# Swapping residues on a nanobody against a DUF2148 protein, one variant at a time

The target was a DUF2148 domain-containing protein from Bacillota. Structures and outcomes alike were computed, not measured, so real binding may differ from what the models predicted.

Target sequence: MLRYVEDMEAELALATAEKMVAAIKTAPKASGQDKVVAAIASGSDKDRIVRKMRKLGEEYEEEFITRDAGCLEKCKCVVLVGVRDVPHGLDHCGMCGFENCAELRKAGGNCALTTTDLGIAIGSAVSIAADSRVDNRVMYSVGKAVSQMDIFPSDVRVCYGIPLSISAKSIFFDRGPGAVLISGKDE

The binder was a nanobody, numbered straight along the chain rather than by an antibody scheme.

Starting design: QVQLAETGGGLVQPGGARTLSCAASESLDSLTDMGWYRQAPGKPRELVAEIDDGDFGMYGDSLKGRFTISRDNAANTVNLQMNNLAPEDTALYYCNAEVETEDGDIDYWGQGTQVTVSS

Computed backbone of the complex, before any changes:
Amino acid sequence: MLRYVEDMEAELALATAEKMVAAIKTAPKASGQDKVVAAIASGSDKDRIVRKMRKLGEEYEEEFITRDAGCLEKCKCVVLVGVRDVPHGLDHCGMCGFENCAELRKAGGNCALTTTDLGIAIGSAVSIAADSRVDNRVMYSVGKAVSQMDIFPSDVRVCYGIPLSISAKSIFFDRGPGAVLISGKDE
Amino acid sequence: QVQLAETGGGLVQPGGARTLSCAASESLDSLTDMGWYRQAPGKPRELVAEIDDGDFGMYGDSLKGRFTISRDNAANTVNLQMNNLAPEDTALYYCNAEVETEDGDIDYWGQGTQVTVSS
């Protein structure tokens, strides 16, 4: 049997994404309580995320979201990761800057321990992509779109996406002269 | 020519619930995306929820969990369930349908139905 790489790119990206989700699951969590959620999107589900991102970029007038939507469109799949908004409830914690978890929830804030768990899980996931030589980027913009879609439960407010790409030239940094977005230039 | 008719508006107590319904003049199978937008006085129109032809819902910022959109192909309607309503939800709610054509997307709008949450 003869198989060409162009016919395997989607399958290879998906296989890497599955290992990344395993790494998210096994990553350490505070108090051993796993409030991290993960999914893999490809095909039409990925296209829905791209459409939502484009709508957000237009609504917010934020070019970086539209740029990131273009990157995601070119990728084979995306690992989605978020954390449930369930504070750990530790007495005398205060790491979020609030007196207690009741005041945190009243203010609509995010628990510092659960968001740290999310960051550790993301770090574990991207280490697998690096070992696999699969190009990727951790995108807030993907997460923002996902937080407004029927993908994760409604108490998942903090999300990220990690699009995966297999190509000779990185799609995430493939910019011509003058195509770099310069913060502060547009206000 | 797609005509959209909204029903279910009215006065609601804070913390109450309401279901809006949008009836389409054409089969829902011929429409790509349908959804709900709202406009409060002095504010721009904003997305509340939309649903595609695969019954996949998307919501406006901070509305997921309180609001749920669904399709009813038998009744030819798109419904918006709104829970735990607050005075901030007071607005004119519009039904929208988007149809893909060779020349781009065409939007159709209903006349709107008023939802008022007493303060």
């Amino acid at each position: 049997m003869l198989r060409y790489v162009e016919d395997m790119e989607a399958e290879l990206a998906l296989a890497t994404a599955e290992k990344m989700v395993a790494a998210i699951k096994t990553a350490p969590k505070a108090s051993g309580q796993d409030k991290v959620v993960a999914a893999i999107a490809s095909g039409s589900d990925k296209d829905r995320i791209v459409r939502k991102m484009r709508k957000l970029g237009e609504e917010y007038e934020e070019e970086f979201i539209t740029r990131d939507a273009g990157c995601l469109e070119k990728c084979k799949c995306v690992v989605l990761v978020g954390v449930r908004d369930v504070p750990h409830g530790l007495d005398h914690c205060g790491m979020c800057g609030f007196e207690n978890c009741a005041e945190l929830r009243k203010a609509g804030g995010n628990c510092a321990l659960t968001t740290t768990d999310l960051g550790i899980a993301i770090g574990s996931a991207v280490s697998i992509a690096a070992d696999s030589r699969v190009d990727n980027r951790v995108m807030y913009s993907v997460g923002k779109a996902v937080s407004q879609m029927d993908i994760f439960p409604s108490d998942v407010r903090v999300c990220y996406g990690i699009p995966l790409s297999i190509s000779a030239k990185s799609i995430f940094f493939d910019r011509g002269p003058g195509a770099v977005l310069i913060s502060g230039k547009d206000e | 020519q797609v005509q959209l008719a909204e029903t279910g508006g009215g006065l609601v107590q804070p913390g109450g619930a309401r279901t809006l319904s949008c009836a389409a003049s054409e089969s829902l199978d011929s429409l790509t995306d349908m959804g709900w937008y709202r406009q409060a006085p002095g504010k721009p129109r904003e997305l509340v929820a939309e649903i595609d032809d695969g019954d996949f819902g998307m919501y406006g910022d901070s509305l997921k969990g309180r609001f749920t959109i669904s399709r009813d192909n038998a009744a030819n309607t798109v419904n918006l369930q709104m829970n735990n309503l607050a005075p901030e939800d007071t607005a004119l709610y519009y039904c929208n349908a988007e149809v893909e054509t060779e020349d781009g997307d065409i939007d159709y709008w209903g006349q709107g139905t008023q939802v008022t949450v007493s303060s």

The modelled starting design sat on a site rich in positive charge, with helix residues Arg48, Arg51, Lys52 and Lys55 beside a loop containing Met149 and Asp150. Most of its contacts came from CDR2. Glu50 and Asp52 formed salt bridges with the target's Lys55 and Arg48. Phe56 lay over Arg48 and the loop, while Gly57 and Tyr59 made backbone hydrogen bonds to it. Just past CDR2, Asp61 paired with Lys144, and Lys64 bonded to the loop's backbone. This was the first reference, and each variant below was compared with the best design so far.

## 1. M58S

This swap was in CDR2, where Met58 rested against the target's Arg48, Lys52 and Met149. The change to serine likely made the binder, relative to the reference, a tighter one, so it was carried forward. Ser58 still touched Lys52 and Met149 but no longer reached Arg48. A small polar side chain may simply suit this charged patch better than a greasy one.

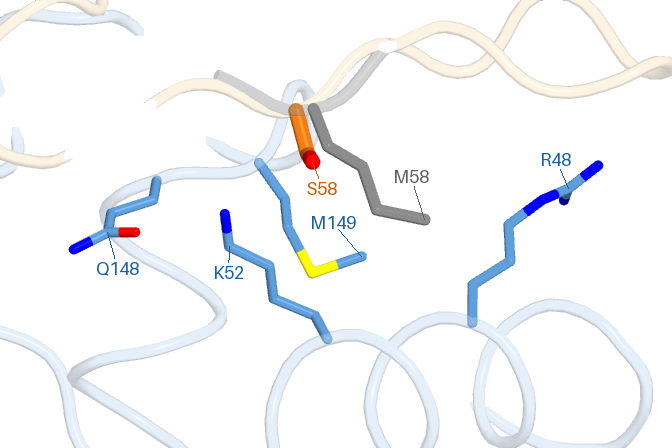
M58S in close-up, with the old side chain in gray, the new one in orange and the target's Arg48, Lys52, Gln148 and Met149 in blue. Only one of the repeated predictions is pictured each time, with dashes for its possible hydrogen bonds; the description keeps to bonds found in a majority of the models.

## 2. D33Y, D52E and E98Y

Three swaps came together. In CDR1, Asp33 held a salt bridge with the target's Lys55; in CDR2, Asp52 held one with Arg48; in CDR3, Glu98 had no steady target contact. Entry D33Y, D52E, E98Y — predicted effect: unfavorable for binding. The reference stayed put. Glu52 paired with both Arg48 and Arg51, but Tyr33 only grazed Lys55 and Tyr98 touched nothing steadily. The loss of negative charge at 33 may have hurt, though the trio can't be separated.

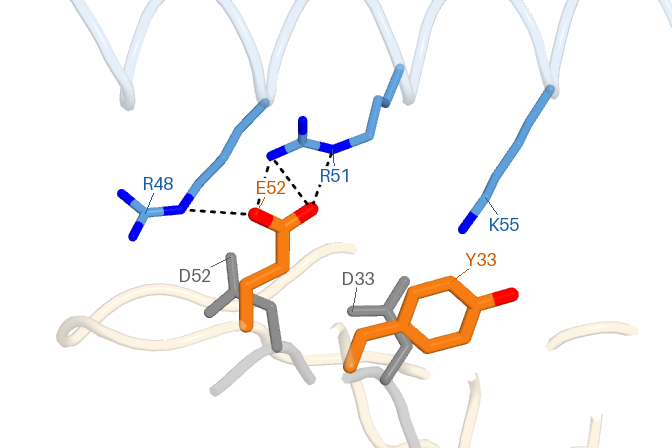
D52E and D33Y in close-up, with the target's Arg48, Arg51 and Lys55.

## 3. G54W, F56V and E98R

In CDR2, Gly54 lightly touched the target's Arg48, and Phe56 covered Arg48 and Ile151. Glu98, in CDR3, still lacked a steady contact. Binding to the target was what was examined for the G54W, F56V, E98R variant, and the predicted result was a large loss relative to the reference, which was kept. The model settled on no trustworthy arrangement, so the new contacts can't be read. Valine does lack the broad aromatic face of phenylalanine, but any of the three swaps could be to blame.

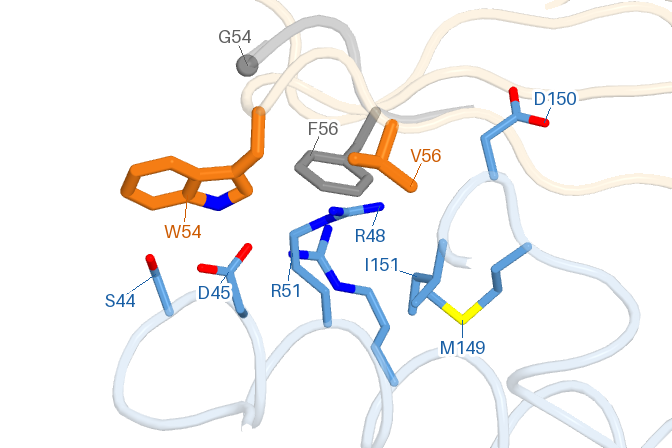
F56V and G54W in close-up, with the target's Ser44, Asp45, Arg48, Arg51, Met149, Asp150 and Ile151.

## 4. D33W

Here position 33 changed alone, replacing the aspartate that paired with the target's Lys55. For the D33W variant, the predicted strength of binding grew, and the swap joined the reference. Trp33 lay against Arg51. Nearby, the binder's Glu50 now paired with Arg51, and Glu98 picked up Lys55. A large aromatic surface against an arginine is a plausible gain, with neighboring acids still supplying the negative charge.

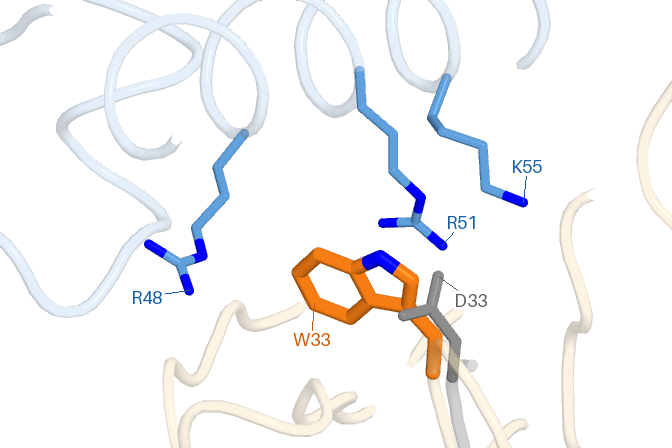
D33W in close-up, with the target's Arg48, Arg51 and Lys55.

## 5. E100Q

Glu100, in CDR3, had no steady contact with the target. The predicted outcome of E100Q for engagement of the target was no real change, so the reference stayed as it was. Gln100 had no steady contact either. Removing a charge that wasn't paired with anything probably cost little.

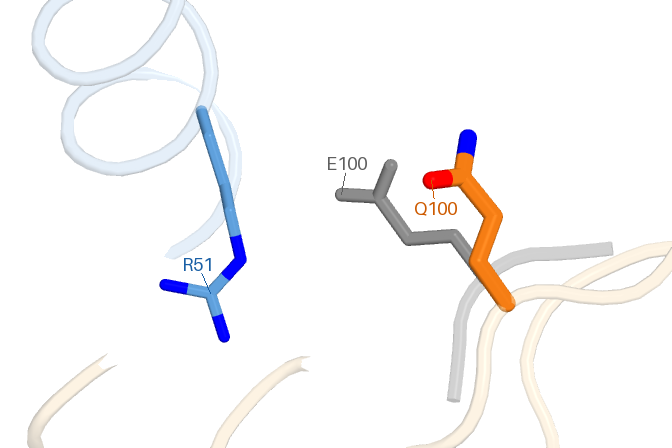
E100Q in close-up, with the target's Arg51.

## 6. E100Y

The same glutamate was replaced by tyrosine. In the E100Y variant, the binder's predicted hold on the target was about unchanged, and the swap was not kept. Tyr100 did gain a hydrogen bond to the target's Arg51. One extra polar contact at this position apparently added little to the total.

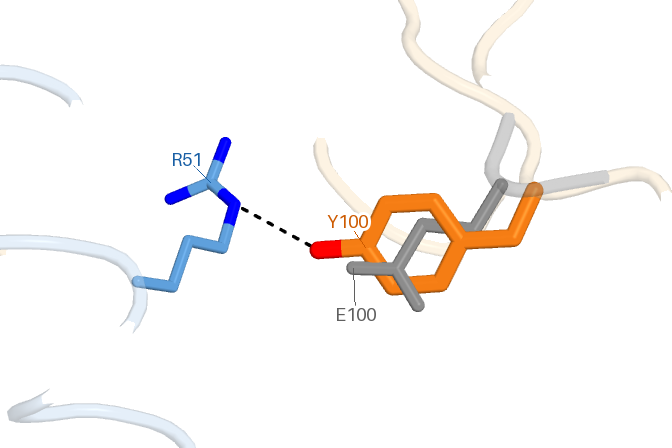
E100Y in close-up, with the target's Arg51.

## 7. G57H

Gly57, in CDR2, bonded backbone to backbone with the target's Asp150. The change to histidine likely made the binder, relative to the reference, a looser one, and it was dropped. His57 kept the backbone bond and added a hydrogen bond and side-chain contact with Asp150, while Tyr59 lost its own contact with that residue. The added bulk may have disturbed a tight spot, outweighing the new contacts.

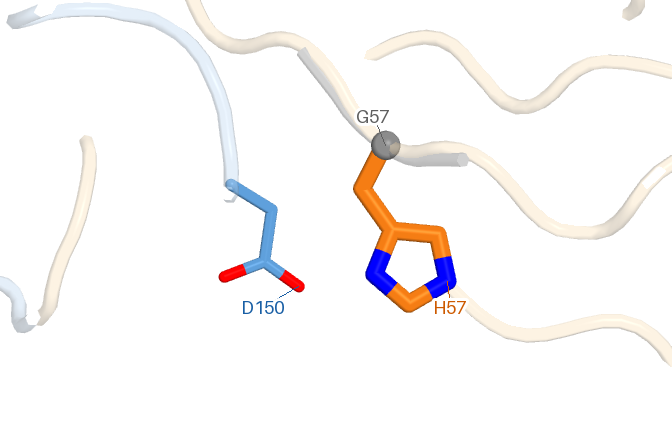
G57H in close-up, with the target's Asp150.

## 8. L31F, T32N and E100Q

Leu31 and Thr32 in CDR1, and Glu100 in CDR3, all lacked steady target contacts. Entry L31F, T32N, E100Q — predicted effect: favorable for binding. All three swaps entered the reference. Yet Phe31 and Asn32 still touched nothing steadily, Gln100 only brushed the target's Arg51, and Tyr59 no longer lay against Asp150. E100Q had been neutral alone, which hints at the CDR1 pair, but the contacts don't explain the gain.

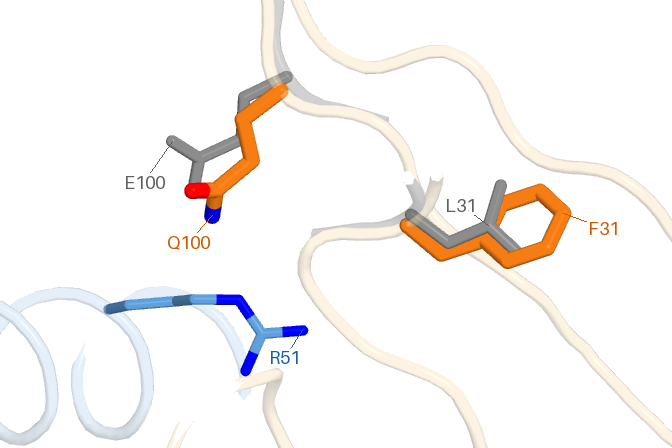
E100Q and L31F in close-up, with the target's Arg51.

## 9. D55E

Asp55, in CDR2, had no steady target contact. Binding to the target was what was examined for the D55E variant, and the predicted result was a loss relative to the reference, which remained in place. Glu55 touched nothing steadily either. Elsewhere, Trp33 gained contact with the target's Arg48, Tyr37 a hydrogen bond to Lys55, and Tyr59 contact with Asp150. Those additions don't account for the loss, which remains unexplained.

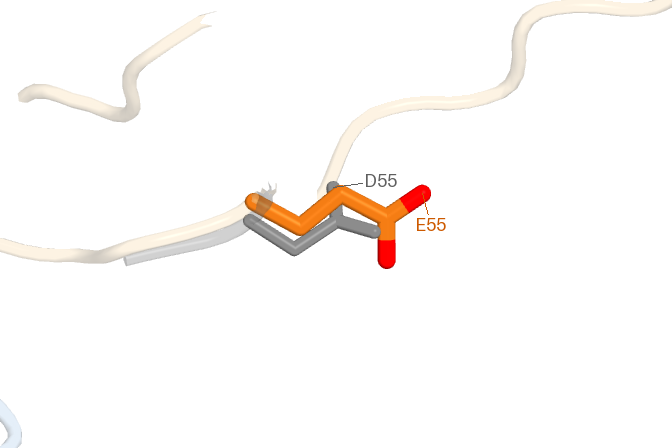
D55E in close-up, with no target residue close enough to be drawn.

## 10. G54S, S58I and Y59E

All three swaps were in CDR2. Gly54 lightly touched the target's Arg48, Ser58 hydrogen-bonded to Lys52, and Tyr59 made backbone hydrogen bonds to Lys52 and Gln148. For the G54S, S58I, Y59E variant, the predicted strength of binding shrank sharply, and the reference was kept. The binder took a different pose: Ile58 lay among Ser44, Asp47, Arg48 and Arg51, Glu59 made only slight contact with Ser44, and Ser54 had no steady contact. Losing Tyr59's anchoring bonds may have contributed, but the swaps can't be separated.

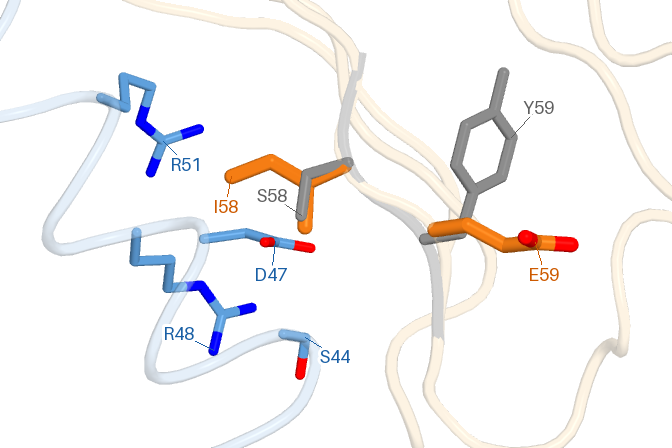
S58I and Y59E in close-up, with the old binder laid onto the new pose and the target's Ser44, Asp47, Arg48 and Arg51.

## 11. W33R

This swap replaced Trp33, which lay against the target's Arg51. The predicted outcome of W33R for engagement of the target was a large loss, so tryptophan stayed. Arg33 still leaned on Arg51, but with like charges close together. Glu98 lost its salt bridges with Arg51 and Lys55, while Glu50 paired with Lys55 and Tyr59 regained contact with Asp150. Repulsion between positive charges is the likely reason.

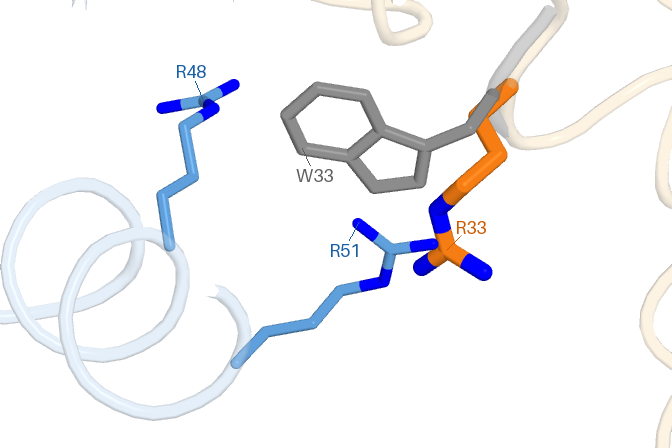
W33R in close-up, with the target's Arg48 and Arg51.

## 12. G57I

Gly57 now made two kinds of hydrogen bond with the target's Asp150, one backbone to backbone and one from its backbone alone. In the G57I variant, the binder's predicted hold on the target was weaker, and glycine was retained. Ile57 kept only the backbone-to-backbone bond, although Trp33 gained contact with Arg48. As with histidine, added bulk here may be the problem.

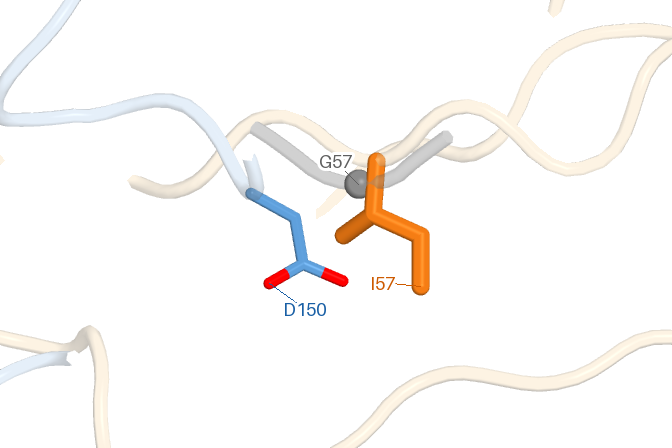
G57I in close-up, with the target's Asp150.

## 13. L28I, S58A and D105S

Leu28, in CDR1, had no steady contact; Ser58 hydrogen-bonded to the target's Lys52; and Asp105, in CDR3, just reached Lys55. The three swaps together likely made the binder, relative to the reference, a much looser one, and none was kept. Ala58 rested on Met149 without the bond to Lys52, while Ile28 and Ser105 had no steady contacts. Glu50 did pair with Lys55, and Tyr59 met Asp150. Lost polarity at 58 and lost charge at 105 are both possible reasons.

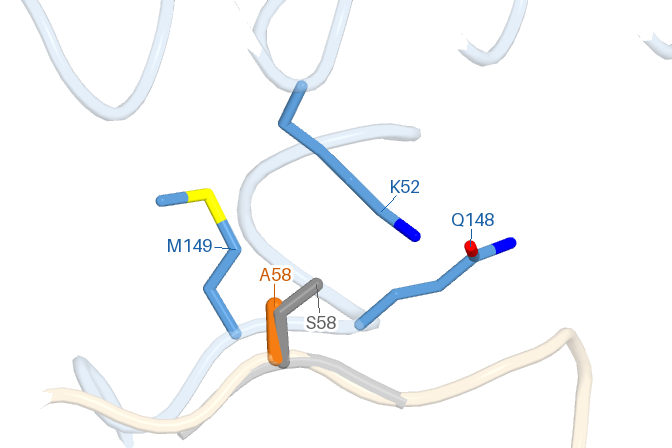
S58A in close-up, with the target's Lys52, Gln148 and Met149.

## 14. F56Y

Phe56 lay against the target's Arg48. Entry F56Y — predicted effect: strongly unfavorable for binding. Phenylalanine stayed in the reference. Tyr56 kept the contact with Arg48 and added a hydrogen bond to Asp45, and Tyr59 gained contacts with Asp150. The swap adds only a hydroxyl, so this spot may prefer a purely nonpolar ring, but the contacts alone don't show why the loss was so large.

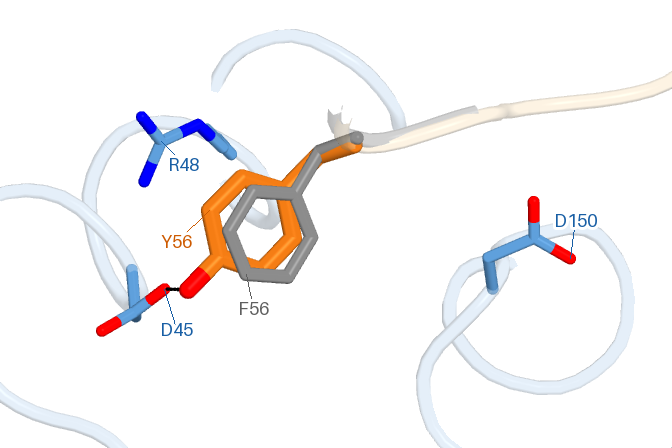
F56Y in close-up, with the target's Asp45, Arg48 and Asp150.

## 15. D52A

Asp52 held a salt bridge with the target's Arg48. Binding to the target was what was examined for the D52A variant, and the predicted result was a large loss relative to the reference, which kept its aspartate. Ala52 still touched Arg48 but couldn't pair with it. The bonds from Ser58 to Lys52, Asp61 to Lys144 and Glu98 to Lys55 also disappeared, despite new contacts from Trp33, Tyr37 and Glu50. Removing a negative charge opposite an arginine is the likely root.

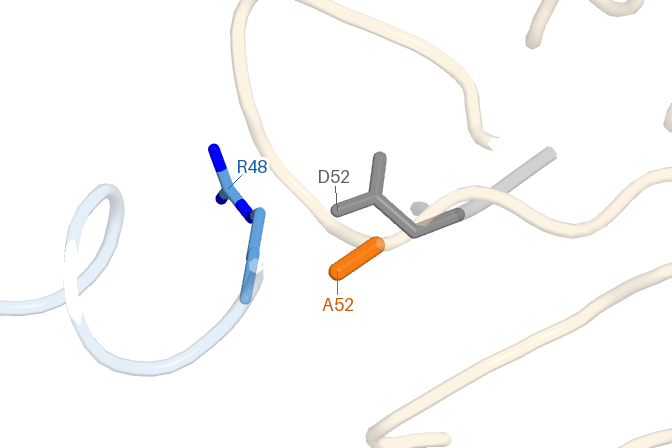
D52A in close-up, with the target's Arg48.

## The best design

The overall best was the reference left standing after variant 8. It carried M58S, D33W, L31F, T32N and E100Q, and was predicted to bind far better than the starting design.

Final sequence: QVQLAETGGGLVQPGGARTLSCAASESLDSFNWMGWYRQAPGKPRELVAEIDDGDFGSYGDSLKGRFTISRDNAANTVNLQMNNLAPEDTALYYCNAEVQTEDGDIDYWGQGTQVTVSS

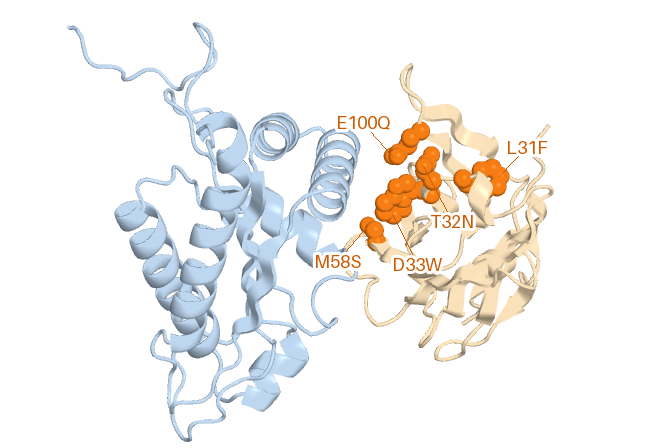
The whole final complex, with the target in pale blue, the binder in pale orange and the side chains that differ from the start as orange spheres.

## What this target wants from a binder

The predictions favored negative charge facing the target's basic helix. Asp52 was the clearest case, since alanine there was costly. Glu50 and Glu98 also paired with Arg51 or Lys55 in the final model, but Glu98 was only changed alongside other residues, and Glu50 was never tested.

Position 33 favored tryptophan over aspartate and strongly disfavored arginine; tyrosine was only tried in a losing trio. Position 56 favored phenylalanine: tyrosine lost on its own, and valine lost in company. Position 57 favored glycine, as both bulkier replacements weakened predicted binding.

Position 58 favored small, polar serine over methionine. Isoleucine and alanine appeared only in losing combinations, so the case against them is weaker. Tyr59's backbone bonds look worth protecting, though its one replacement also came in a group. Position 100 was tolerant, while Asp55 was best left alone for reasons the contacts don't reveal. The benefit of the changes at 31 and 32 is just as unclear.

The main things to avoid were positive charge near Arg51, loss of the acid facing Arg48, and bulk at position 57. New contacts were also a poor guide by themselves: several variants gained hydrogen bonds and were still predicted to bind worse.